Engineer: The target is a DUF4911 domain-containing protein from Desulfonatronum: MSESNTGRGPRWSSRIYLRVDPGDIAVMKFFLEACDNLAFLSTISPHTAVARLVFAPDQEIEVRRFLHAVALETPWTEVWSCRGNEP

The starting binder is an antibody Fv: VH: QVQLVESGGGVVQPGRSLRLSCAASGFTVSDYNMHWVRQAPGKGLEWVALIQYYGGTKYYADSVKGRFTISRDNSKNTVYLQVNTLRAEDTALYYCAREGGDDDYYYDSALGYWGQGTLVTVSS VL: QSVLTQPPSVSAAPGQMVTISCSGSSSDPDLLGMSWYQHLPGTAPKLLIYDDNKRPSGIPDRFSGSKSGTSVTLGITGLQTGDEADYYCGTFDLDNPRRVFGGGTKLTVL

Where do they meet?

Analyst: On target strands carrying Arg15, Tyr17, Arg19 and Trp80 to Cys82, helical Glu60 and Arg64, and loop residues including Thr48 and Arg83. Binder residues take H: or L: for heavy or light chain, numbered sequentially along each; target residues have no prefix. All structures and outcomes here are computed, with nothing made or measured.

Engineer: Imagine only H:p.Tyr53Asp, in CDR-H2. How does affinity compare?

Analyst: The tyrosine hydrogen-bonds to Glu60 and lies against it, Ser81, Cys82 and Arg83. Predicted affinity is far lower, with no reliable placement. Losing the ring probably hurts, and Glu60 may repel the acid.

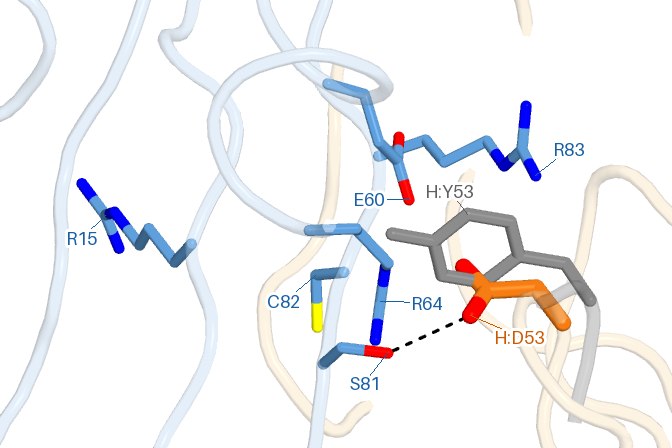
H:p.Tyr53Asp near Glu60 and Arg83, with the old side chain gray, the new orange and target residues blue. Throughout, dashed lines are the polar contacts of just the one model drawn; a bond that most other predictions lack is treated as absent in the text.

Engineer: Does combining H:p.Tyr32Ser, H:p.Tyr53Asp and H:p.Tyr106Leu strengthen, weaken or preserve binding?

Analyst: H:Tyr53 holds those same contacts, while H:Tyr32 grazes Arg83 and H:Tyr106 grazes Arg15. The set greatly weakens predicted binding and leaves the pose uncertain. The H:53 swap alone could explain that.

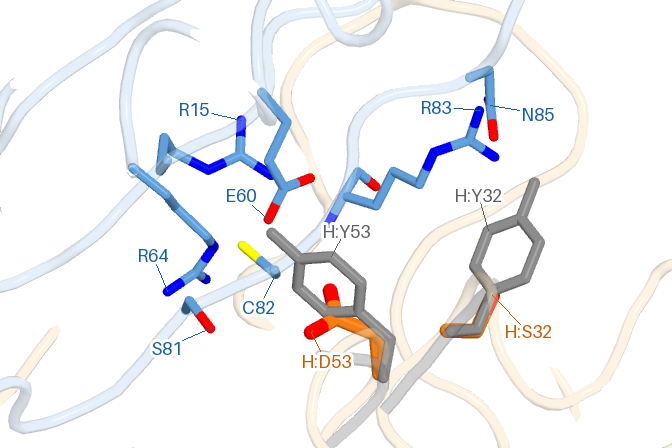
H:p.Tyr53Asp and H:p.Tyr32Ser overlaid on the earlier pose, near Glu60 and Arg83.

Engineer: Suppose we take H:p.Tyr32Glu, in CDR-H1. An upgrade?

Analyst: The ring only brushes Arg83. No, the prediction is a wash. Glutamate brushes it too, without a salt bridge. H:Tyr106 gains packing on Arg83 and Gly84, while H:Ser109 loses Trp80. The start remains the parent, our running best.

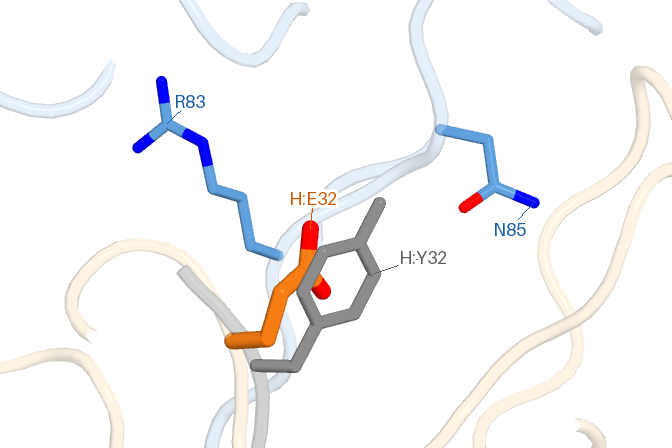
H:p.Tyr32Glu beside Arg83 and Asn85.

Engineer: How would affinity compare with just H:p.Tyr53Asn?

Analyst: This again removes the ring spanning Glu60 and Ser81 to Arg83. Modelled affinity is lower, without a dependable pose. Asparagine is neutral, so repulsion is unlikely to be the whole explanation for aspartate.

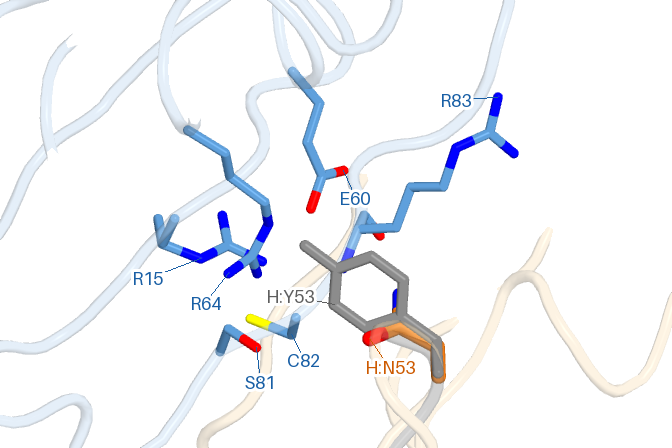
H:p.Tyr53Asn overlaid on the parent's pose, near Glu60 and Cys82.

Engineer: What is your estimate for H:p.Tyr32Val with H:p.Tyr53Val?

Analyst: The first tyrosine skims Arg83; the second links Glu60 to the Ser81 strand. Binding weakens sharply, by this prediction, and no clear pose emerges. Valine probably lacks the reach and hydroxyl useful at H:53, though neither swap is isolated.

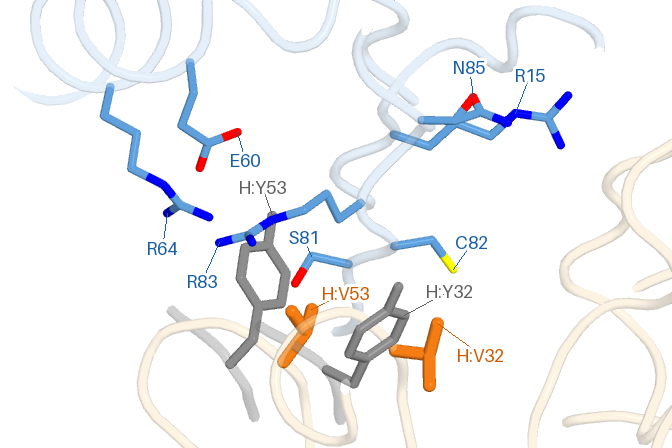
H:p.Tyr53Val and H:p.Tyr32Val near Glu60 and Arg83.

Engineer: Would H:p.Ser109Asn, in CDR-H3, be an upgrade?

Analyst: The serine rests against Trp80. No, computed binding is about level. Asparagine finds no lasting contact and H:Tyr105 leaves Trp12, so both contacts seem dispensable.

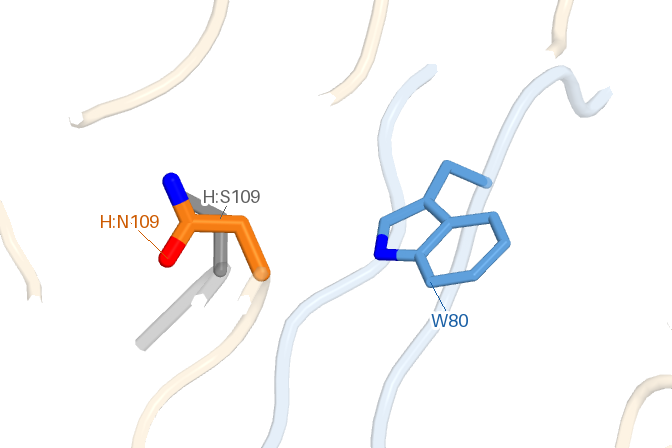
H:p.Ser109Asn beside Trp80.

Engineer: Picture the parent with H:p.Tyr105Leu and L:p.Leu32Trp. How does it compare?

Analyst: H:Tyr105 touches Arg11 and Trp12, and L:Leu32 touches Tyr17. Expected affinity is comparable, so the parent stays. H:Leu105 meets Pro10 and Trp12, while L:Trp32 has no stable partner. H:Asp108 gains Cys82, L:Leu94 gains Val50 and H:Ser109 loses Trp80. Gains and losses may cancel.

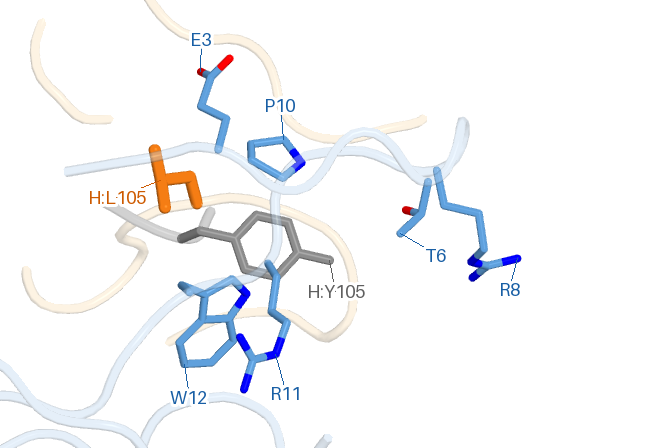
H:p.Tyr105Leu near Pro10, Arg11 and Trp12.

Engineer: Do H:p.Gln52Asn, H:p.Gly55Arg and H:p.Asp102Glu together strengthen, weaken or preserve binding?

Analyst: In CDR-H2, H:Gln52 lies against Trp80 and H:Gly55 has no steady partner; H:Asp102 in CDR-H3 grazes Asn85. The step strengthens predicted binding and becomes the parent.

H:Asn52 keeps Trp80 and adds hydrogen bonds to Ser81, including its backbone. The other two positions engage no more than before. Packing on Trp80 shifts from H:Glu99 and H:Ser109 to H:Tyr59 and L:Pro97, and H:Tyr105 loses Trp12. The shorter amide plausibly fits the strand better, but the three swaps share the credit.

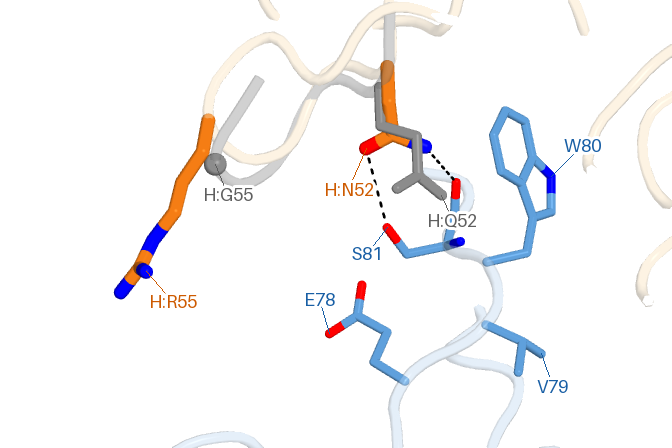
H:p.Gln52Asn and H:p.Gly55Arg near Glu78, Trp80 and Ser81.

Engineer: Suppose we add H:p.Asn33Val, H:p.Tyr53Val and H:p.Tyr59Arg. An upgrade?

Analyst: H:Asn33 and H:Tyr59 contact Trp80, with the asparagine also bonding to the Ser81 backbone. H:Tyr53 still spans Glu60 and Ser81 to Arg83. No, a large predicted downgrade, with no trustworthy pose. Removing two rings and their neighbouring hydrogen bonds probably dismantles the interface's centre.

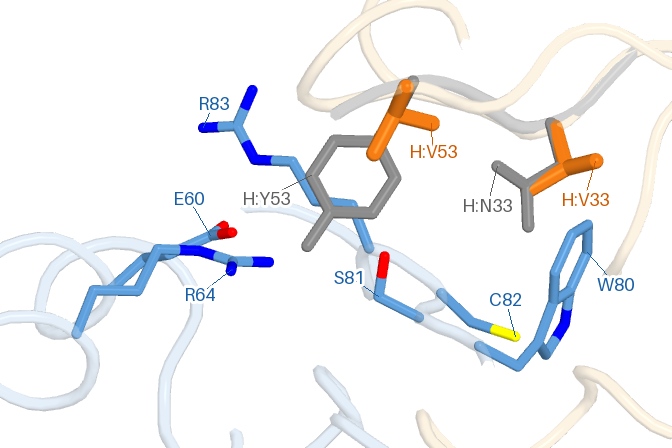
H:p.Tyr53Val and H:p.Asn33Val overlaid on the parent's pose, near Glu60, Trp80 and Ser81.

Engineer: Imagine H:p.Tyr54Lys, H:p.Gly101Arg and L:p.Leu32Ile. Where does affinity land?

Analyst: H:Tyr54 leans on Arg64, the H:Gly101 backbone bonds to Asn85, and L:Leu32 meets Tyr17. Predicted affinity is lower than the parent's. The latter two contacts survive. H:Lys54 touches Glu60 and Arg64, but both it and H:Arg55 put positive charge near Arg64. That repulsion may outweigh a new salt bridge from H:Arg55 to Glu78.

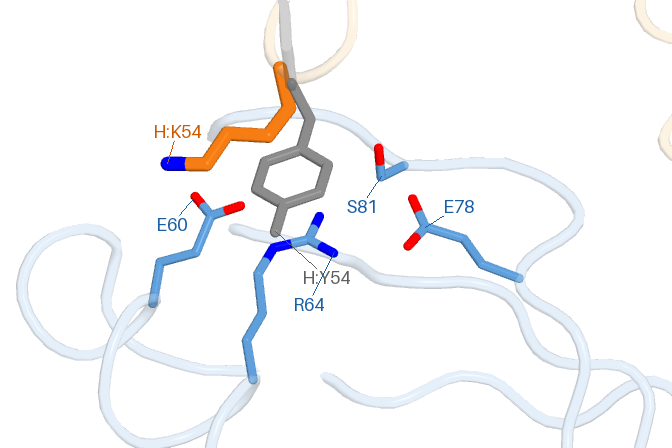
H:p.Tyr54Lys near Glu60, Arg64 and Glu78.

Engineer: What is your estimate for H:p.Tyr105Asp?

Analyst: This CDR-H3 tyrosine now only skims Arg8. The swap preserves modelled binding and is not kept. Aspartate makes no persistent contact, suggesting a peripheral position.

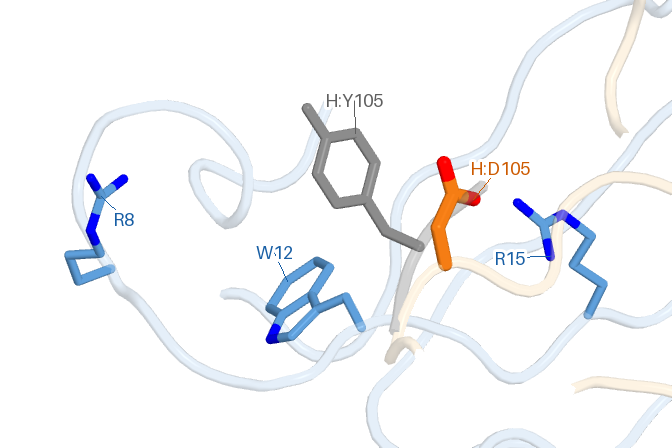
H:p.Tyr105Asp with Arg8, Trp12 and Arg15.

Engineer: Would H:p.Tyr53Lys, H:p.Tyr54Lys and H:p.Ser109Pro be an upgrade?

Analyst: The tyrosines cover Glu60, Arg64 and Ser81 to Arg83, and the serine now hydrogen-bonds to Trp80. No, a steep downgrade is predicted, with the pose unresolved. Lost rings and added positive charge near the target's arginines are likely causes; proline may also distort the loop.

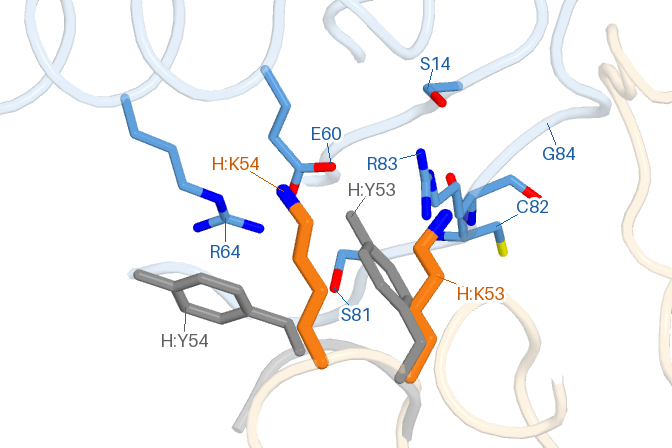
H:p.Tyr53Lys and H:p.Tyr54Lys overlaid on the parent's pose, near Glu60, Arg64 and Arg83.

Engineer: If only L:p.Asp30Leu differs, in CDR-L1, how does affinity compare?

Analyst: The aspartate sits against Thr48. Computed affinity is higher, making this the parent. Leucine keeps Thr48 and reaches Val50, whose nonpolar surface probably suits it better than a carboxylate.

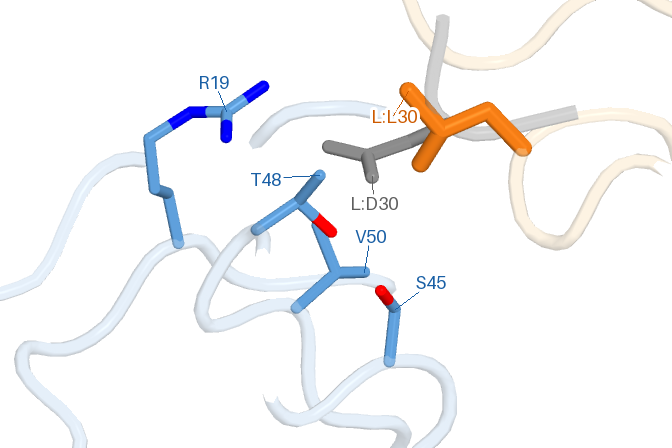
L:p.Asp30Leu beside Thr48 and Val50.

Engineer: Does H:p.Arg98Ser with L:p.Arg99Gln strengthen, weaken or preserve binding?

Analyst: H:Arg98 in CDR-H3 hydrogen-bonds to Asn85; L:Arg99 in CDR-L3 has no regular partner. The pair strengthens predicted binding and is carried forward. Neither new residue holds the target, and H:Tyr107 loses a backbone hydrogen bond to Arg15, so contacts do not explain the gain. Less positive charge facing an arginine-rich site might help.

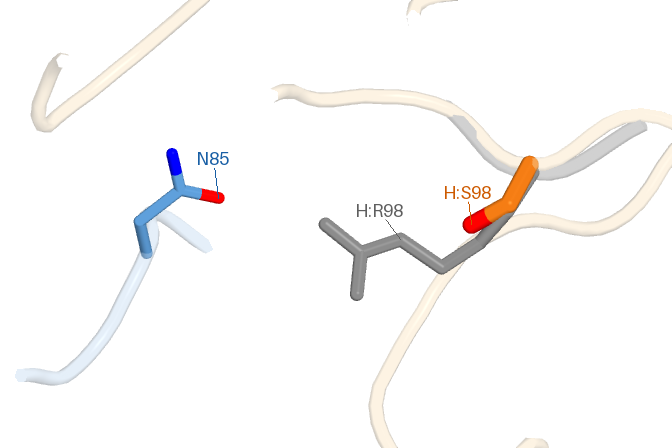
H:p.Arg98Ser with Asn85.

Engineer: Suppose we swap in H:p.Tyr106Arg and L:p.Asp95Tyr. An upgrade?

Analyst: H:Tyr106 lies along Arg15, and L:Asp95 forms a salt bridge with Arg19. No, a predicted downgrade. Each replacement merely grazes its arginine. The lost packing, the lost bridge or both could be responsible.

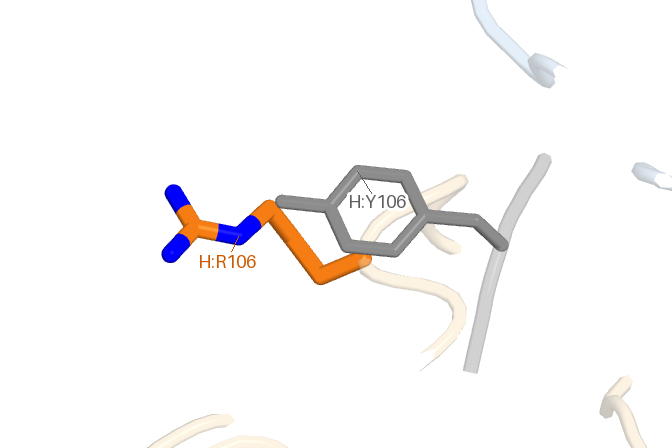
H:p.Tyr106Arg, with the parent overlaid on the variant's pose.

Engineer: Which design comes out best?

Analyst: The one carrying H:p.Gln52Asn, H:p.Gly55Arg, H:p.Arg98Ser, H:p.Asp102Glu, L:p.Asp30Leu and L:p.Arg99Gln. It is predicted to bind far better than the start, with moderate confidence in its interface: VH: QVQLVESGGGVVQPGRSLRLSCAASGFTVSDYNMHWVRQAPGKGLEWVALINYYRGTKYYADSVKGRFTISRDNSKNTVYLQVNTLRAEDTALYYCASEGGEDDYYYDSALGYWGQGTLVTVSS VL: QSVLTQPPSVSAAPGQMVTISCSGSSSDPLLLGMSWYQHLPGTAPKLLIYDDNKRPSGIPDRFSGSKSGTSVTLGITGLQTGDEADYYCGTFDLDNPRQVFGGGTKLTVL

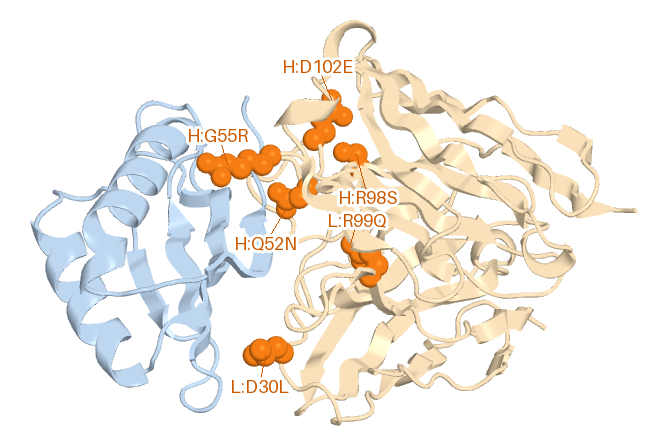
The final complex, with the target pale blue, the binder pale orange and changed side chains as orange spheres.

Engineer: So what does this target want?

Analyst: The predictions most clearly favor tyrosine at H:53, packed along Ser81 to Arg83 and hydrogen-bonded to Glu60 and, in the final model, Arg64. They favor short amides at H:33 and H:52 for Ser81, and aromatic or nonpolar residues around Trp80: H:Leu50, H:Tyr59, L:Phe92, L:Leu94 and L:Pro97. Leucine suits L:30, beside Val50.

The target's arginines are met by acids at H:31 and L:95 and tyrosines at H:54 and H:106. Apart from H:53 and L:30, these preferences rest on modelled contacts or combined swaps. H:32, H:105 and H:109 tolerate the single swaps tried. The predictions argue against replacing H:Tyr53 and, more tentatively, against breaking the Arg19 salt bridge or placing positive charge beside Arg64 or Arg15.